# A minibinder against an Aeromonas DUF4417 protein

The binder covered a patch of helices and loops on a DUF4417 domain-containing protein from Aeromonas. This surface offered exposed nonpolar side chains, accessible backbone groups and an acidic loop. All structures and effects described here were computed by a predictive model, not measured.

Target sequence: MRRNLVSDLLVDHFNPSLFAPDDDYEAALWRGLGKWQPGQALHHFVDDYRHEVCFRRPEDGLARALVSPFVVAPDYTVYTDDPEPLAAYNVWRSAVVASFWAAHGVQVVPSVSFHSSFSTYVQPGSVVAVRAPRSADRDSWTVDLLDAVSAVSPGRILVFGRAFDLQIRFPFTFIPLLRTS

Starting 63-residue binder: MEELRKHVRQMYRNTPGTKALRGRIDQIEKIDPEAAAKLREALGNEEAFVDAHMEFAEKVLSQ

Initially, binder helix 1 lay across target P38, G39 and V67. Helix 2 ran from target D23 and D24 past F70 to the A102–Q107 stretch, and helix 4 met target L62 and L66. Each variant carried several binder substitutions and was compared with the parent sequence, the best design up to that point.

## Helix 2 and the target backbone

V8E/R24A/Q27V produced a large predicted loss, and the complex could not be modelled with confidence. In the parent, R24 had hydrogen-bonded to the backbone of target L66 and S68, and Q27 to that of target A102. Alanine and valine side chains cannot donate such bonds, a plausible cause, although V8E also added charge near target V67.

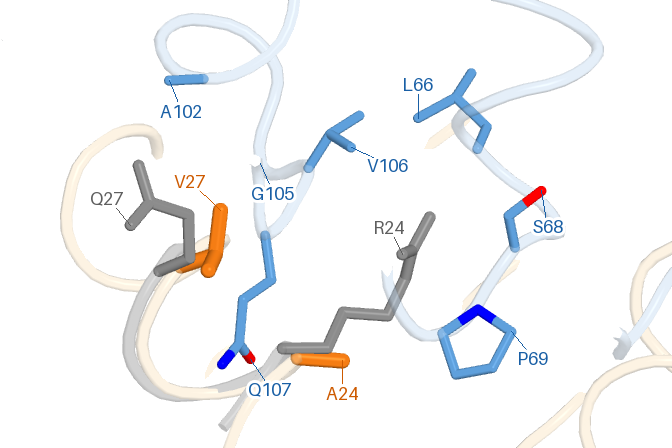
R24A and Q27V overlaid on the parent's pose near target L66, S68 and A102, with old side chains gray, new ones orange and target residues blue. These views use one predicted model apiece and draw its polar contacts as dashes; the text follows the consensus of the predictions, so the two can differ.

## Helix 1 and the adjoining loop

With N14V/P16R/N45D, the modelled interface deteriorated sharply, leaving no reliable placement. Valine removed the amide through which binder N14 had bonded to the backbone of target P38. Replacing P16, near target A27, may also have loosened the binder's loop. Binder N45 had made no lasting contact.

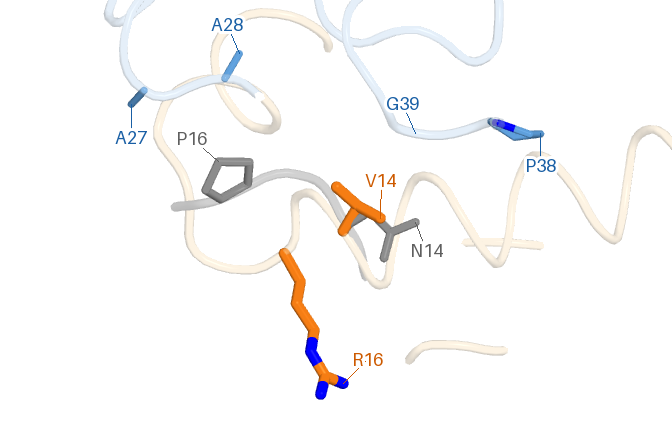
N14V and P16R beside target A27, A28, P38 and G39.

L4Q/Q10R/L61Q was predicted to bind far more weakly. Its pose was uncertain, but binder L61 had rested against target L62 and L66, a nonpolar pair probably ill suited to glutamine. Binder Q10 had lain against target P38, while L4 had only grazed target V67.

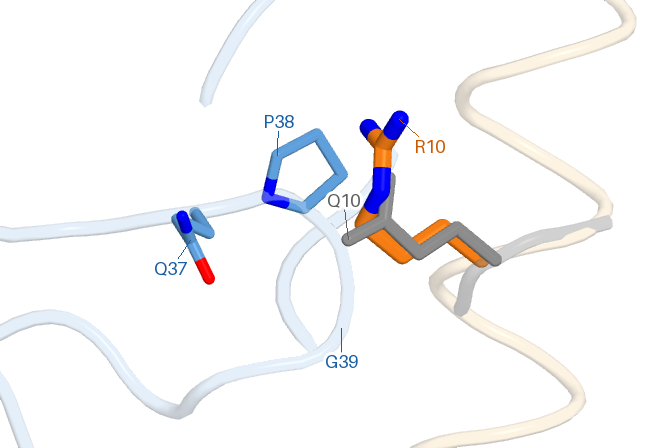
Q10R superimposed on the parent's pose, near target Q37, P38 and G39.

Predicted affinity decreased with V8A/M11F/P16Q, and no dependable arrangement emerged. Binder M11 had fitted against target G39 and V67, where a rigid ring may settle less easily than flexible methionine. The other two positions had been marginal contacts.

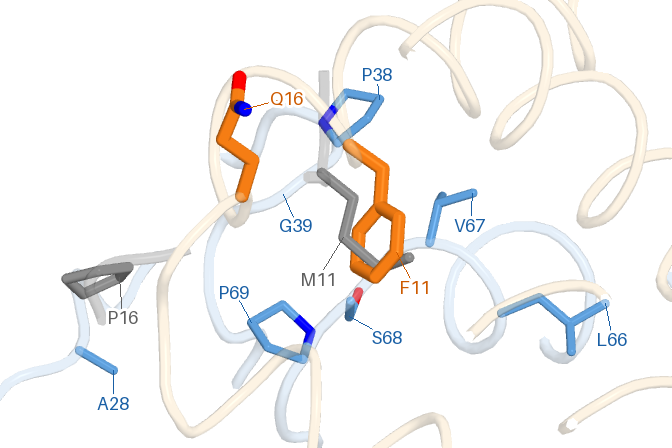
M11F and P16Q with target A28, G39 and V67 among the surrounding residues.

Q10D/P16Y/V60W weakened the modelled interaction and left the binder's position unresolved. Aspartate put a charge at a position that had touched target P38. Tryptophan added considerable bulk where binder V60 had skimmed target L62, L66 and H104, possibly more than would fit.

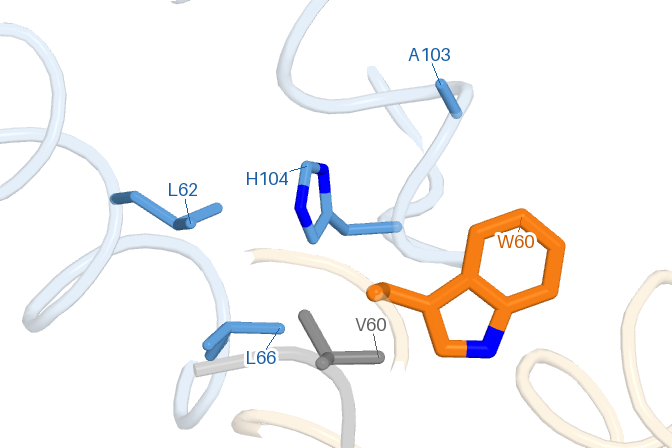
V60W beside target L62, L66, A103 and H104.

## Contacts around target L66 and G105

K19S/R24D/I31L brought a steep predicted loss, with no trustworthy pose. Aspartate, like alanine earlier, could not replace the hydrogen bonds donated by binder R24. The variant also shortened K19 beside target D23 and D24 and reshaped I31 beside target A103 and H104, so the cause was not isolated.

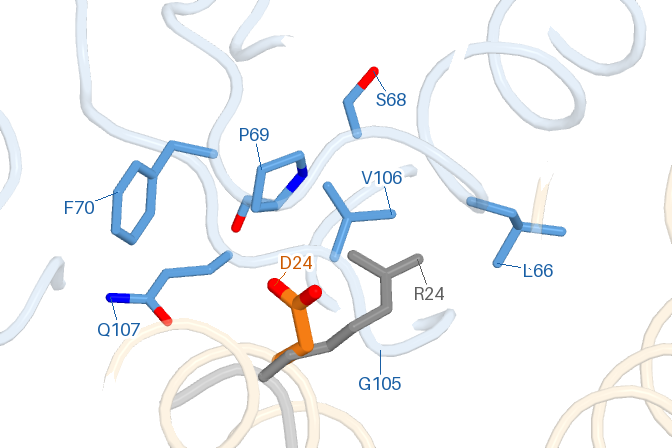
R24D placed on the parent's pose, near target L66, S68 and Q107.

For L4A/I28P/L61F, predicted affinity fell greatly and the docking was uncertain. Binder I28 had covered target G105, and a proline there would probably distort helix 2. Phenylalanine kept position 61 nonpolar but changed the shape presented to target L62 and L66.

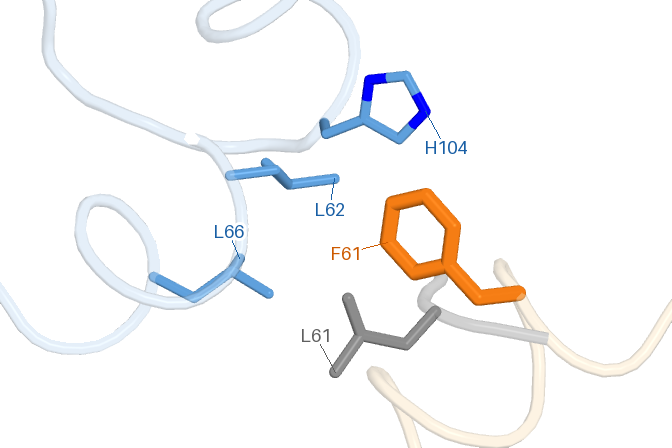
L61F overlaid on the parent's pose, with target L62, L66 and H104.

The modelled interface improved with L4Y/Q27N/E58T. Where leucine had only brushed target V67, Y4 lay against target A63 and V67 and hydrogen-bonded to the A63 backbone. Tyrosine's reach and hydroxyl may explain the gain, since the glutamine and alanine tried here had appeared in losing variants. Binder N27 kept contact with target G105 but gave up the bond to A102, and T58 had no steady partner. Elsewhere, binder P16 met target F70, and K19 bonded to the backbone of target D22. This variant became the parent sequence.

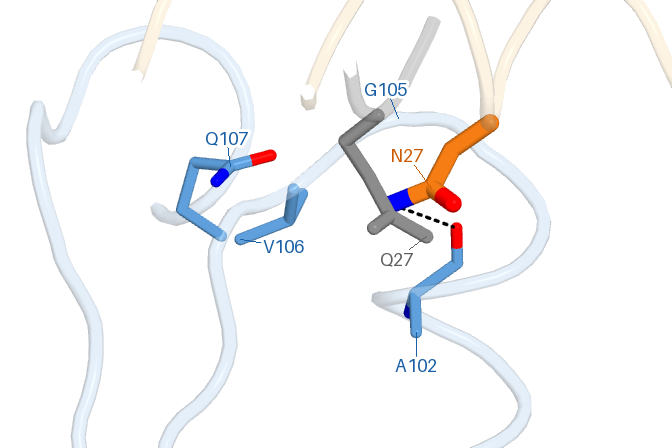
Q27N beside target A102, G105, V106 and Q107.

## The faces of helices 1 and 4

Q10N/M11F/F56E made the modelled interaction much weaker, without a convincing pose. Binder M11 now sat against target V67, S68 and P69, and phenylalanine again may have fitted poorly. F56E also replaced a ring near target L66 and H104 with a charge, while binder Q10 had been only peripheral.

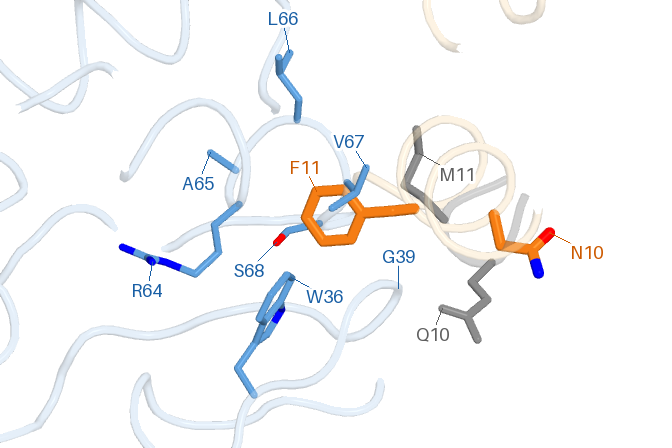
M11F and Q10N superimposed on the parent's pose, near target G39, V67 and S68.

A large predicted loss followed H7V/K19Q/A57H, and the binder could not be placed reliably. Valine may have been too short to span target P38 and V67 as binder H7 had. Glutamine removed the positive charge beside target D22 and D23, and histidine added bulk near target L66.

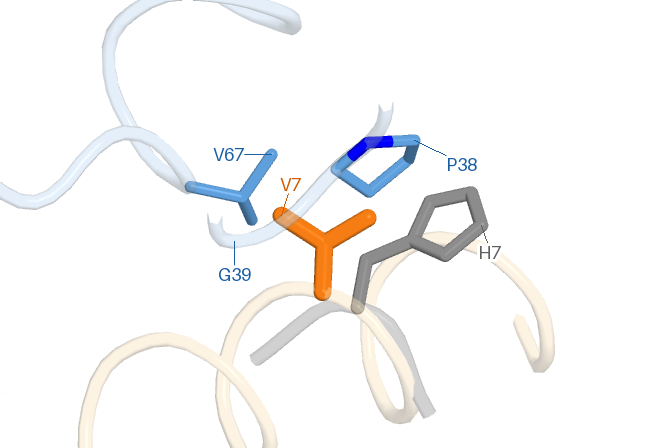
H7V laid onto the parent's pose, with target P38, G39 and V67.

H7E/G23V/F56Y was predicted to bind more tightly. Binder E7 preserved the contacts with target P38 and V67. V23 reached target P21 and Q107, where glycine had offered almost nothing, and Y56 hydrogen-bonded to the backbone of target H104, which a phenylalanine side chain cannot do. These additions apparently outweighed the loss of a bond between the backbone of binder R24 and target Q107. All three substitutions were carried forward in the new parent.

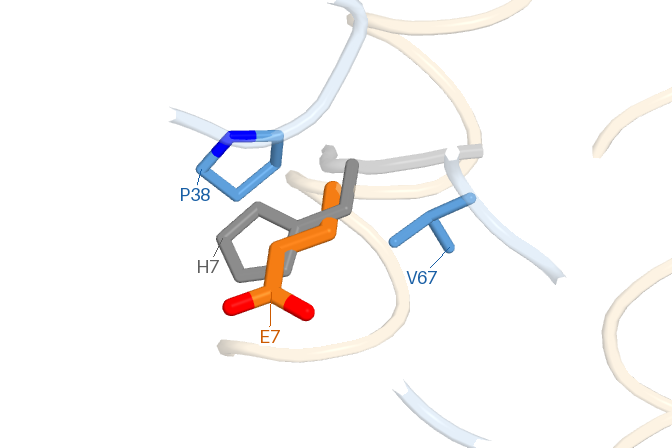
H7E against target P38 and V67.

## The acidic loop and the other flanks

With Q10R/K19L/H53Q, predicted affinity decreased sharply. Binder L19 still touched target D23 but lacked lysine's charge and its bond to the D22 backbone. Binder Q53 largely withdrew from target L66, which histidine had covered, and Y4 lost its packing against target A63. The contact gained by binder R10 with target P38 evidently did not compensate.

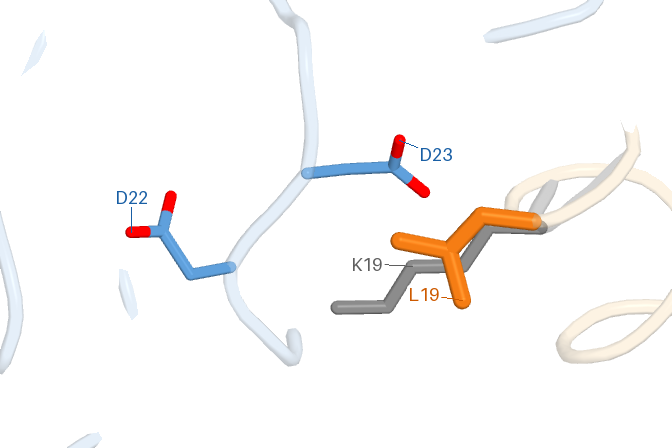
K19L beside target D22 and D23.

The modelled interface deteriorated with M11H/K19N/V60M. Binder H11 bonded to the backbone of target V67 but lost contact with S68, while M60 stayed against target H104. Binder N14 regained its bond to target P38, and P16 met target P69. However, N19 let go of target D22 and D23, suggesting that lysine's hold on this loop mattered more than the new contacts.

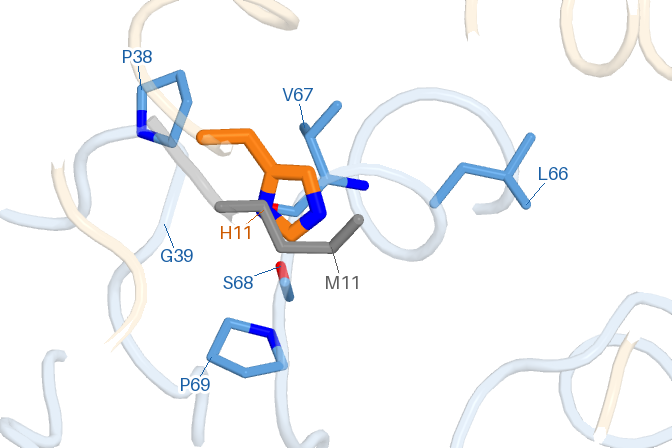
M11H near target V67, S68 and P69.

V8K/T15A/I28S gave a major predicted loss and an ambiguous pose. Alanine and serine shortened the side chains that had rested on target P69 and G105, respectively, probably reducing the packing there. Lysine added charge near target V67.

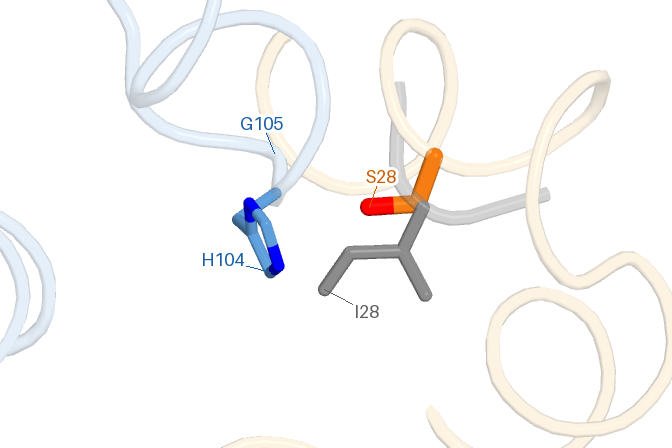
I28S beside target H104 and G105.

E7V/N14D/L61A was predicted to bind much more weakly, with no well-defined complex. Valine again shortened position 7, and aspartate brought a charge near target P38 and G39. Alanine removed most of the side chain that had covered target L62, A63 and L66, a likely cost.

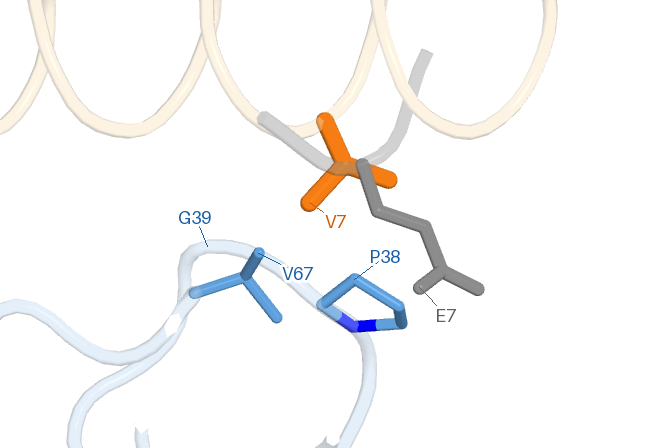
E7V near target P38, G39 and V67.

## What the target surface asks of a binder

The best design combined L4Y/Q27N/E58T with H7E/G23V/F56Y. Its predicted binding was far stronger than that of the starting binder, and its interface was modelled with confidence.

Final sequence: MEEYRKEVRQMYRNTPGTKALRVRIDNIEKIDPEAAAKLREALGNEEAFVDAHMEYATKVLSQ

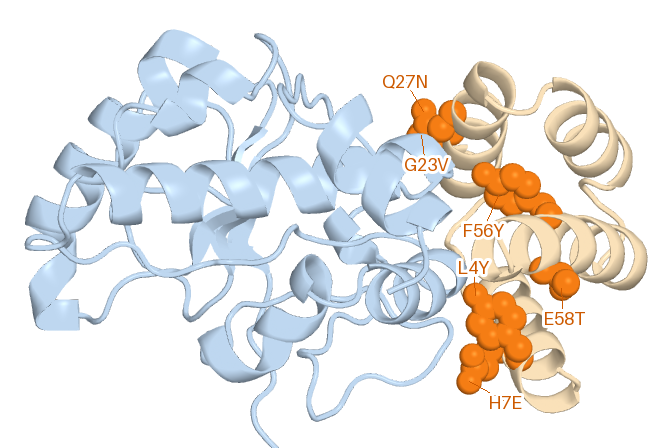
The final complex, with the target pale blue, the binder pale orange and side chains that differ from the start as orange spheres.

Because substitutions came in groups, the preferences at individual positions remain inferences. The predictions favor long side chains that hydrogen-bond to the target's backbone: binder Y4 to target A63, K19 to D22, R24 to L66 and S68, and Y56 to H104.

Around these bonds, they favor close packing by binder L61 on target L62, A63 and L66, M11 on V67 and S68, V23 on P21 and Q107, and I28 on G105. Binder T15 and P16 covered target P69 and F70, H53 covered L66, and I31 and V60 met H104. Glutamate served at binder position 7, and asparagine at 27.

The predictions argue against replacing binder K19, R24 or L61, shortening or kinking position 28, and putting valine at 7 or a ring at 11. Every variant with such a change fared worse in the model, even when it gained contacts elsewhere.